Designing a nanobody against a Rhizoctonia solani BTB domain-containing protein

A phenylalanine on a loop, flanked by an aspartate and an arginine, is the landmark of this site on a BTB domain-containing protein from Rhizoctonia solani. The binder is a nanobody of 112 residues. All structures and binding effects here come from computation, and none from measurement.

Target sequence: MAQQYEQKYTVCLQGHEFALRRSQIEFDGPNYFTACFLGDFREAETRRIELDRDPDLFRVVVSYLNGYVVLPLNEKSLPGGASLRPTLLNLRADAHFYQLDGLLKACDEEFDRRKSRYIVLGFKYRLYDHEVENAEVHGETCE

Starting nanobody: EVQLVESGGGLVQAGGSLRLSCVASGISLSGRLVAWYRQPPGNERDWVATIHGGKTSYADSVKGRFTVSRDNAKNTLYLQMNSLEPEDTATYYCWDFKKDIWGQGTLVTVSS

Here is the predicted structure of the unmutated complex.
Amino acid sequence: MAQQYEQKYTVCLQGHEFALRRSQIEFDGPNYFTACFLGDFREAETRRIELDRDPDLFRVVVSYLNGYVVLPLNEKSLPGGASLRPTLLNLRADAHFYQLDGLLKACDEEFDRRKSRYIVLGFKYRLYDHEVENAEVHGETCE
Amino acid sequence: EVQLVESGGGLVQAGGSLRLSCVASGISLSGRLVAWYRQPPGNERDWVATIHGGKTSYADSVKGRFTVSRDNAKNTLYLQMNSLEPEDTATYYCWDFKKDIWGQGTLVTVSS
């Protein structure tokens, strides 16, 4: 009967509210949310965090906290005008900020996977734009 | 090996100021969630202030009087304590959340 008041943790980002359960907060080991909500900080009493970070990226973070695989990012699913590399960098920055080690590792593995594809291809004509694209473009899939 | 070493404690008159330092070795404090706690004599350890990224947070009892900051070049966490009150008398500890590591503490005594 009586689990409701202990299972709702509010994260508000730029006016967008997300209600999280304890299992989501604890999914990726000790992290920013466990420190704030389950520790000694003010947010443990109020059960509320106010942040000035991107709520669209936070939807990806919540999917991750639910146990979903969120990488690689689907370029077609990005918000209009968004590029894949900036979005991945920002997701990595958020994973670092939230101290979500699993998500941070997944972001780093995605960057490494992209670098490995450049090394494997190695062809000058696909790499002459490479000083701009060397860390960012799928060499095999670009052309 | 990761270590946190607090310093700067001592005896100070009420209304005075004191600056505590916590020097880290074995990890970089940059970007990490680190905090100050204090343990008054005969009491439990209480949260004082937290710094995480560029954001700071304070317990109500110290808000407006204490300031936490971090010098990444010196790998040092600071607690500037102003307008000290006898109730601030405690052993002050720094703490790294992710490693769950505490320093040995530094004693602050505020006389009336």

Residues are numbered sequentially along each chain, without an antibody numbering scheme. At the start, that phenylalanine, target F41, lies against binder L33, W47 and T50. Beside it, target D40 hydrogen-bonds to binder Y37, and target R42 forms a salt bridge with binder D60. Both chains have an F97: the binder's is in CDR3, while the target's is in a helix and meets binder H52. Each variant is compared with the baseline, the best design so far, and every substitution is in the binder.

Q: What does Y58→K + K98→E do to the starting design?

A: It is predicted to diminish binding greatly, and no reliable pose emerges. In the baseline, CDR2 residue Y58 makes a backbone hydrogen bond to target R42. K98, in CDR3, hydrogen-bonds to the backbone of target P30 and Q99 and forms a salt bridge with D101. Both substitutions bring like charges near each other, a plausible cause, though their effects cannot be separated.

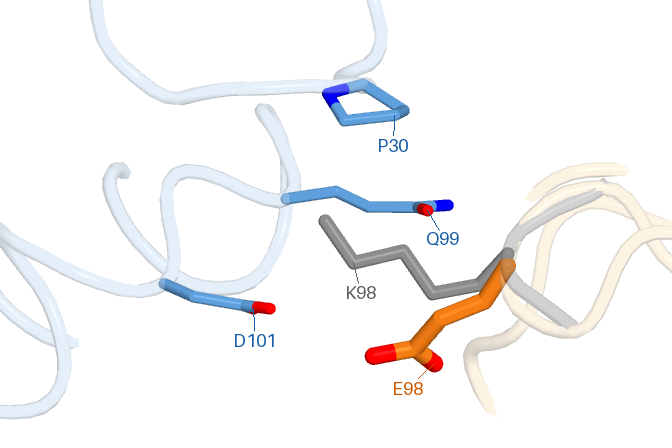
K98→E is laid onto the earlier design's pose near target P30, Q99 and D101, with the old side chain gray, the new one orange and target residues blue. Throughout, dashed lines are the polar contacts of just the one model drawn; some don't hold up in repeat predictions, and the text doesn't count them.

Q: How does T50→Q + A59→F fare in CDR2?

A: Predicted affinity decreases, and the binder's placement becomes uncertain. T50 rests against target F41, while A59 only grazes R42. Glutamine may be too polar for the ring, or phenylalanine too bulky for position 59; either could be responsible.

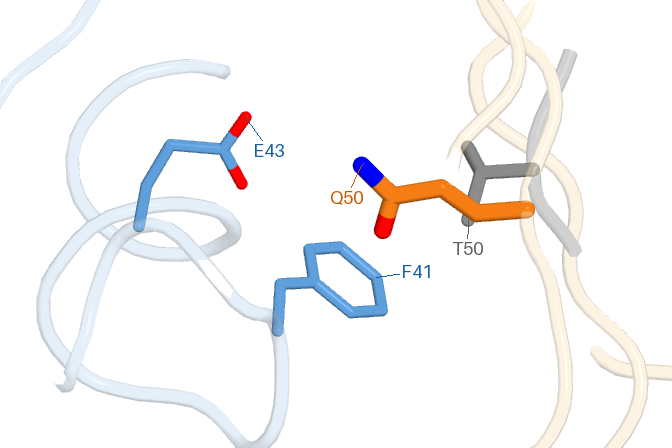
T50→Q is shown with target F41 and E43.

Q: What follows from W95→V, at the base of CDR3?

A: The variant is far inferior by the score and has no dependable pose. W95 makes only glancing contact with target F41, too little to explain the loss. Its large ring may instead support the nanobody's own binding surface.

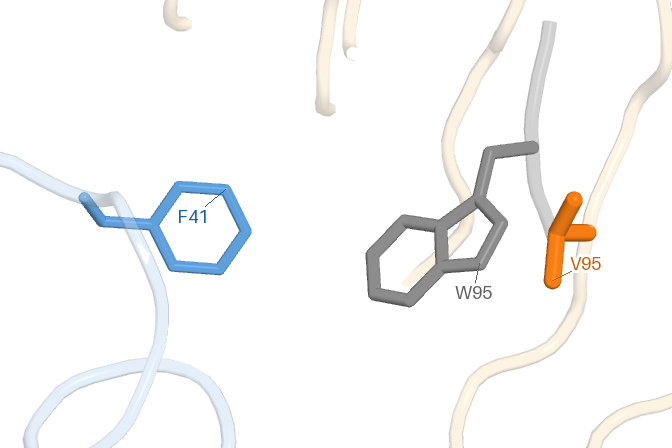
W95→V is shown with target F41.

Q: What is the effect of K98→R?

A: The binder is predicted to bind more weakly, with its docking left unresolved. Arginine keeps the positive charge, so charge alone seems insufficient. Lysine's compact tip may reach the backbone of target P30 and Q99 and the carboxylate of D101 together, in a way that a broad guanidinium group cannot.

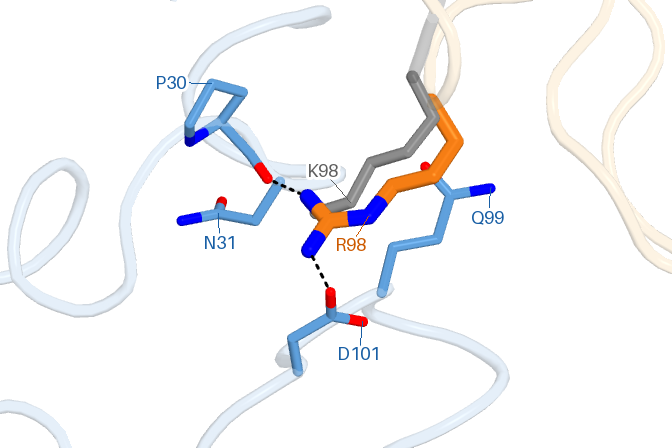
K98→R is shown with target P30, N31, Q99 and D101.

Q: What happens with F97→Y in CDR3?

A: This is predicted to impair binding severely, and the model settles on no trustworthy pose. Binder F97 nestles against target P30, N31 and A35. Tyrosine adds only a hydroxyl, which suggests that this spot lacks room or a partner for a polar group.

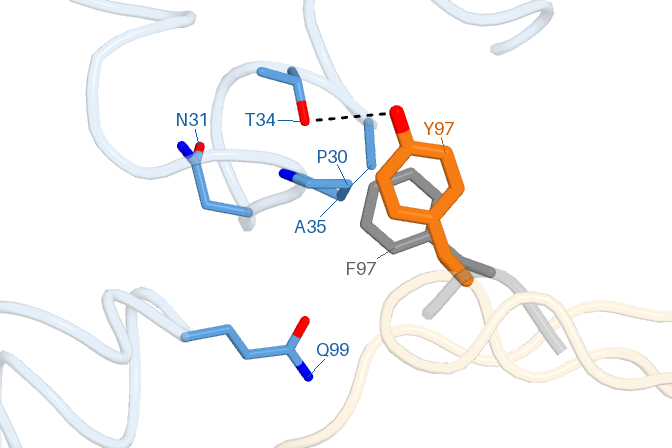
F97→Y is shown with target P30, N31, T34, A35 and Q99.

Q: And F97→R at the same position?

A: Predicted affinity decreases sharply, again without a reliable pose. A flexible, charged chain is probably a poor stand-in for the ring against target P30, N31 and A35, none of which offers an opposite charge.

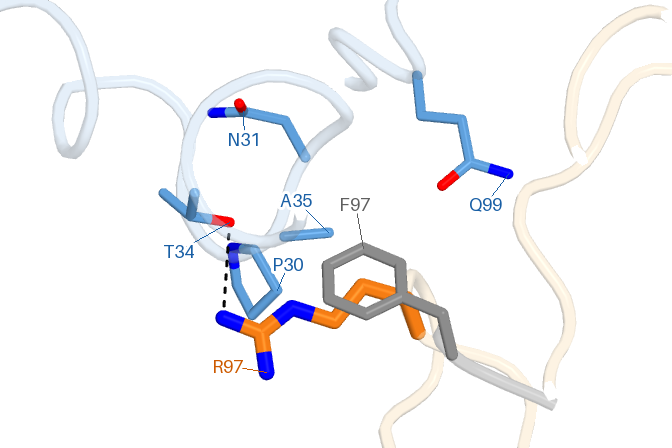
F97→R is shown with target P30, N31, T34, A35 and Q99.

Q: What does S57→K do in CDR2?

A: The variant is predicted to bind much more weakly, and its position on the target is uncertain. S57 just brushes target R42. Lysine would bring a positive charge close to that arginine, so repulsion is a reasonable inference.

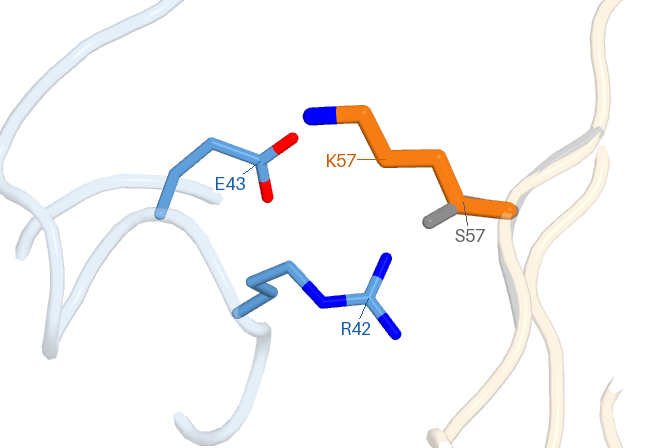
S57→K is laid onto the earlier design's pose near target R42 and E43.

Q: How does L33→N play out in CDR1?

A: It is far inferior by the score, and no convincing complex forms in the model. L33 is one of the side chains surrounding target F41. Asparagine is similar in size but polar, and likely gives the ring a poorer surface to lie on.

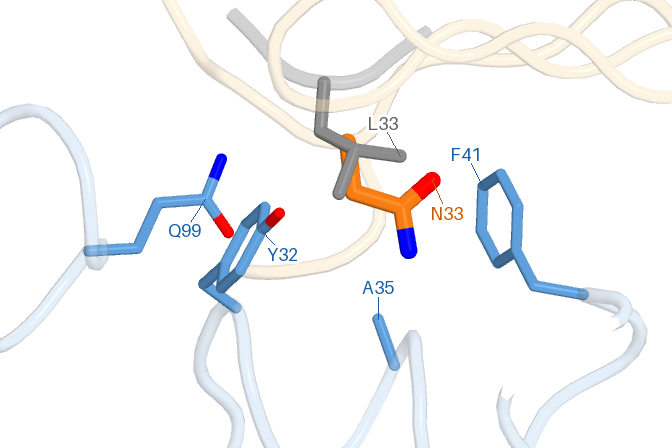
L33→N is shown with target Y32, A35, F41 and Q99.

Q: What comes of T50→V + F97→G?

A: The pair is predicted to diminish binding greatly and leaves the pose undetermined. Valine keeps the shape of T50 beside target F41, whereas glycine removes the whole ring that met P30, N31 and A35. The lost ring is the likelier cause, but neither substitution is isolated.

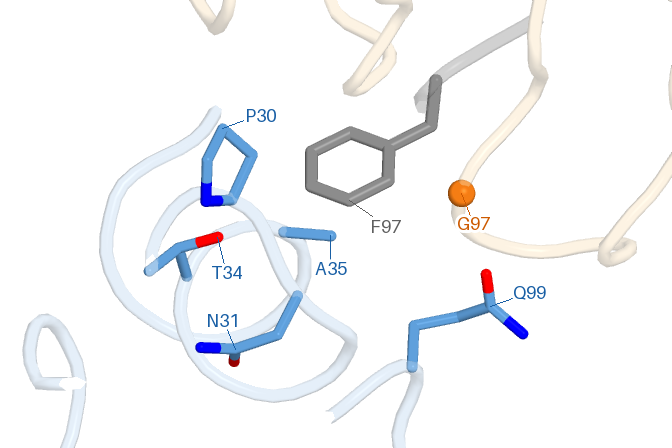
F97→G is shown with target P30, N31, T34, A35 and Q99.

Q: What is the result of S57→D?

A: Predicted affinity increases greatly, and this variant becomes the baseline. Where serine scarcely reached target R42, aspartate forms a salt bridge with it. D57 also sits near the like charge of target E43, a cost the salt bridge apparently outweighs. Together with the lysine result, this suggests that R42 sets the charge preference here.

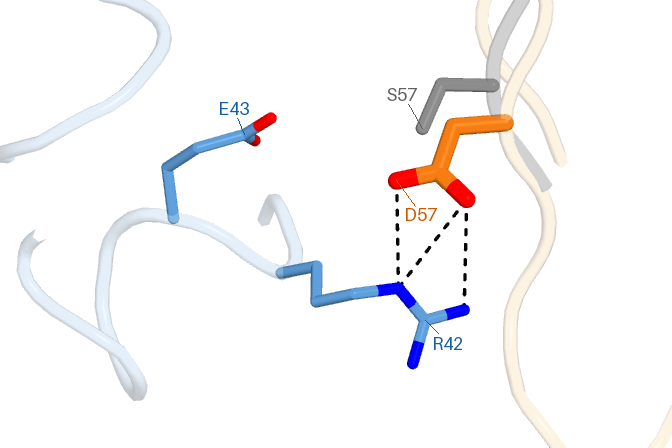
S57→D is shown with target R42 and E43.

Q: With D57 in place, what does T50→L + G53→F do?

A: It is predicted to boost binding greatly, and both CDR2 substitutions are carried forward. L50 lies against target F41 as threonine did, now with a wholly nonpolar side chain. G53 had no lasting contact, but F53 leans on target H96 and F97. Binder H52 also gains contact with target Q99. More buried nonpolar surface probably helps, though the credit cannot be divided between the two.

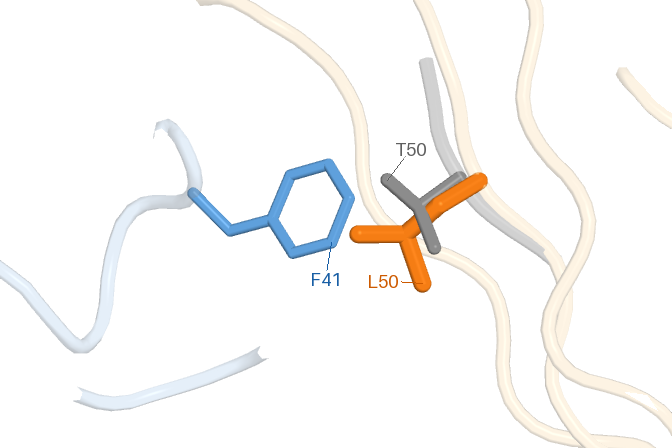
T50→L is shown with target F41.

Q: How does K55→I, also in CDR2, compare with this baseline?

A: The variant is superior by the score, so I55 joins the baseline. K55 hydrogen-bonded to the backbone of target E50; isoleucine gives that up and settles against target F97. Binder G31 also gains a backbone hydrogen bond to target H96. Covering the aromatic patch seems worth more than the lysine's bond.

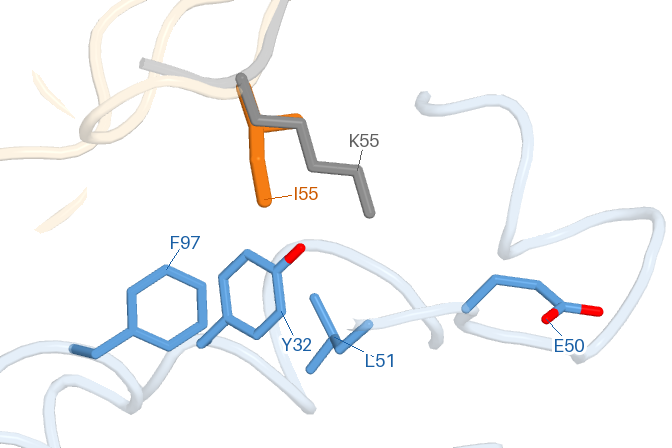
K55→I is shown with target Y32, E50, L51 and F97.

Q: What does L50→P change?

A: Predicted affinity is about the same, and the baseline keeps leucine. Proline still contacts target F41. Binder Y37 shifts its packing from target D40 to F41, while binder W47 gains a hydrogen bond to the D40 backbone and contact with R42. The bond from binder G31 to target H96 disappears. These gains and losses may roughly cancel.

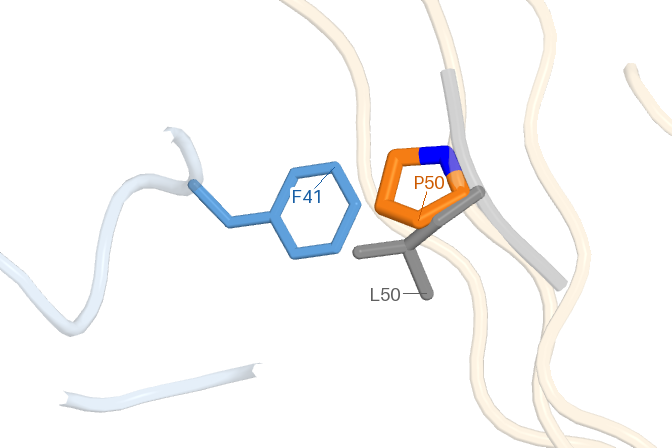
L50→P is shown with target F41.

Q: What about Y58→W?

A: The variant is about level by the score and is not adopted. Position 58 bonds to target R42 through its backbone, which tryptophan does just as tyrosine did. Binder K63 is no longer close to the like charge of R42, but this brings no evident benefit.

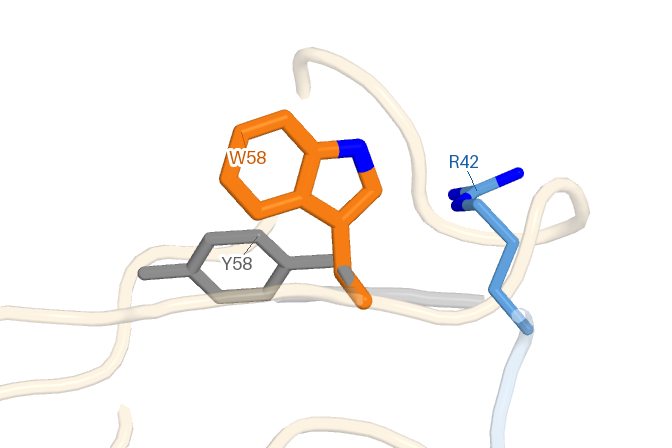
Y58→W is shown with target R42.

Q: What does F97→V do on this baseline?

A: It is predicted to impair binding, so phenylalanine stays. The ring covered target P30, N31 and A35, whereas valine only skims A35 and F41. Binder K98 gains contact with target Q99, but binder G31 loses its backbone bond to Q99, and binder L33 parts from target Y32. Valine is nonpolar but appears too small to fill the space.

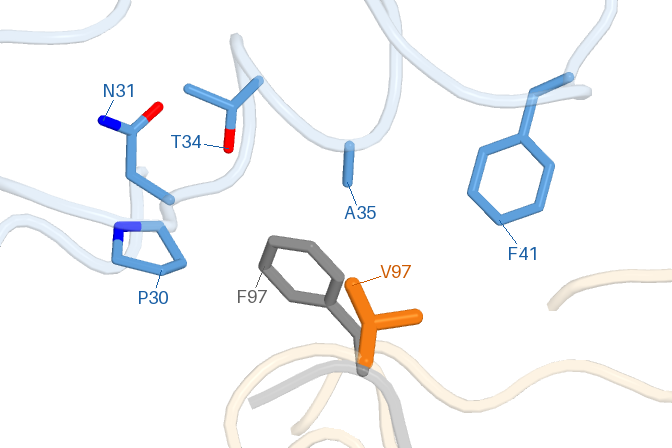
F97→V is shown with target P30, N31, T34, A35 and F41.

The best design overall carries T50→L + G53→F + K55→I + S57→D, all in CDR2. Its interface is modelled with confidence, and it is predicted to bind much more tightly than the starting nanobody.

Final nanobody: EVQLVESGGGLVQAGGSLRLSCVASGISLSGRLVAWYRQPPGNERDWVALIHFGITDYADSVKGRFTVSRDNAKNTLYLQMNSLEPEDTATYYCWDFKKDIWGQGTLVTVSS

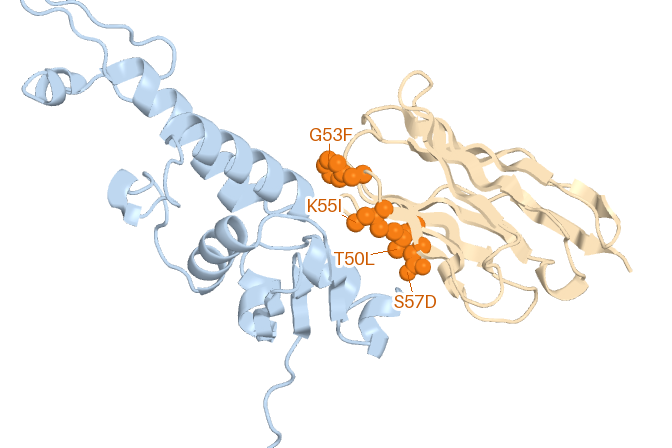
The final complex shows the target in pale blue and the binder in pale orange, with side chains that differ from the start as orange spheres.

The predictions favor a largely nonpolar cradle for target F41, built from binder L33, A35, W47 and a leucine or proline at 50. Binder W95 is worth keeping despite its slight contact. They also favor covering target H96 and F97 with hydrophobic side chains, here binder F53 and I55 alongside H52, although F53 is never tested alone.

Around target R42, the predictions favor negative charge, supplied by binder D57 and D60, plus a backbone bond from position 58, where tyrosine and tryptophan serve about equally. In CDR3, they favor phenylalanine at 97 against target P30, N31 and A35, and lysine at 98 for target D101 and the neighboring backbone. The things to avoid are positive charge at 57, a polar residue such as asparagine at 33, and smaller or more polar side chains at 97. Even the conservative swaps, tyrosine at 97 and arginine at 98, are predicted to weaken binding.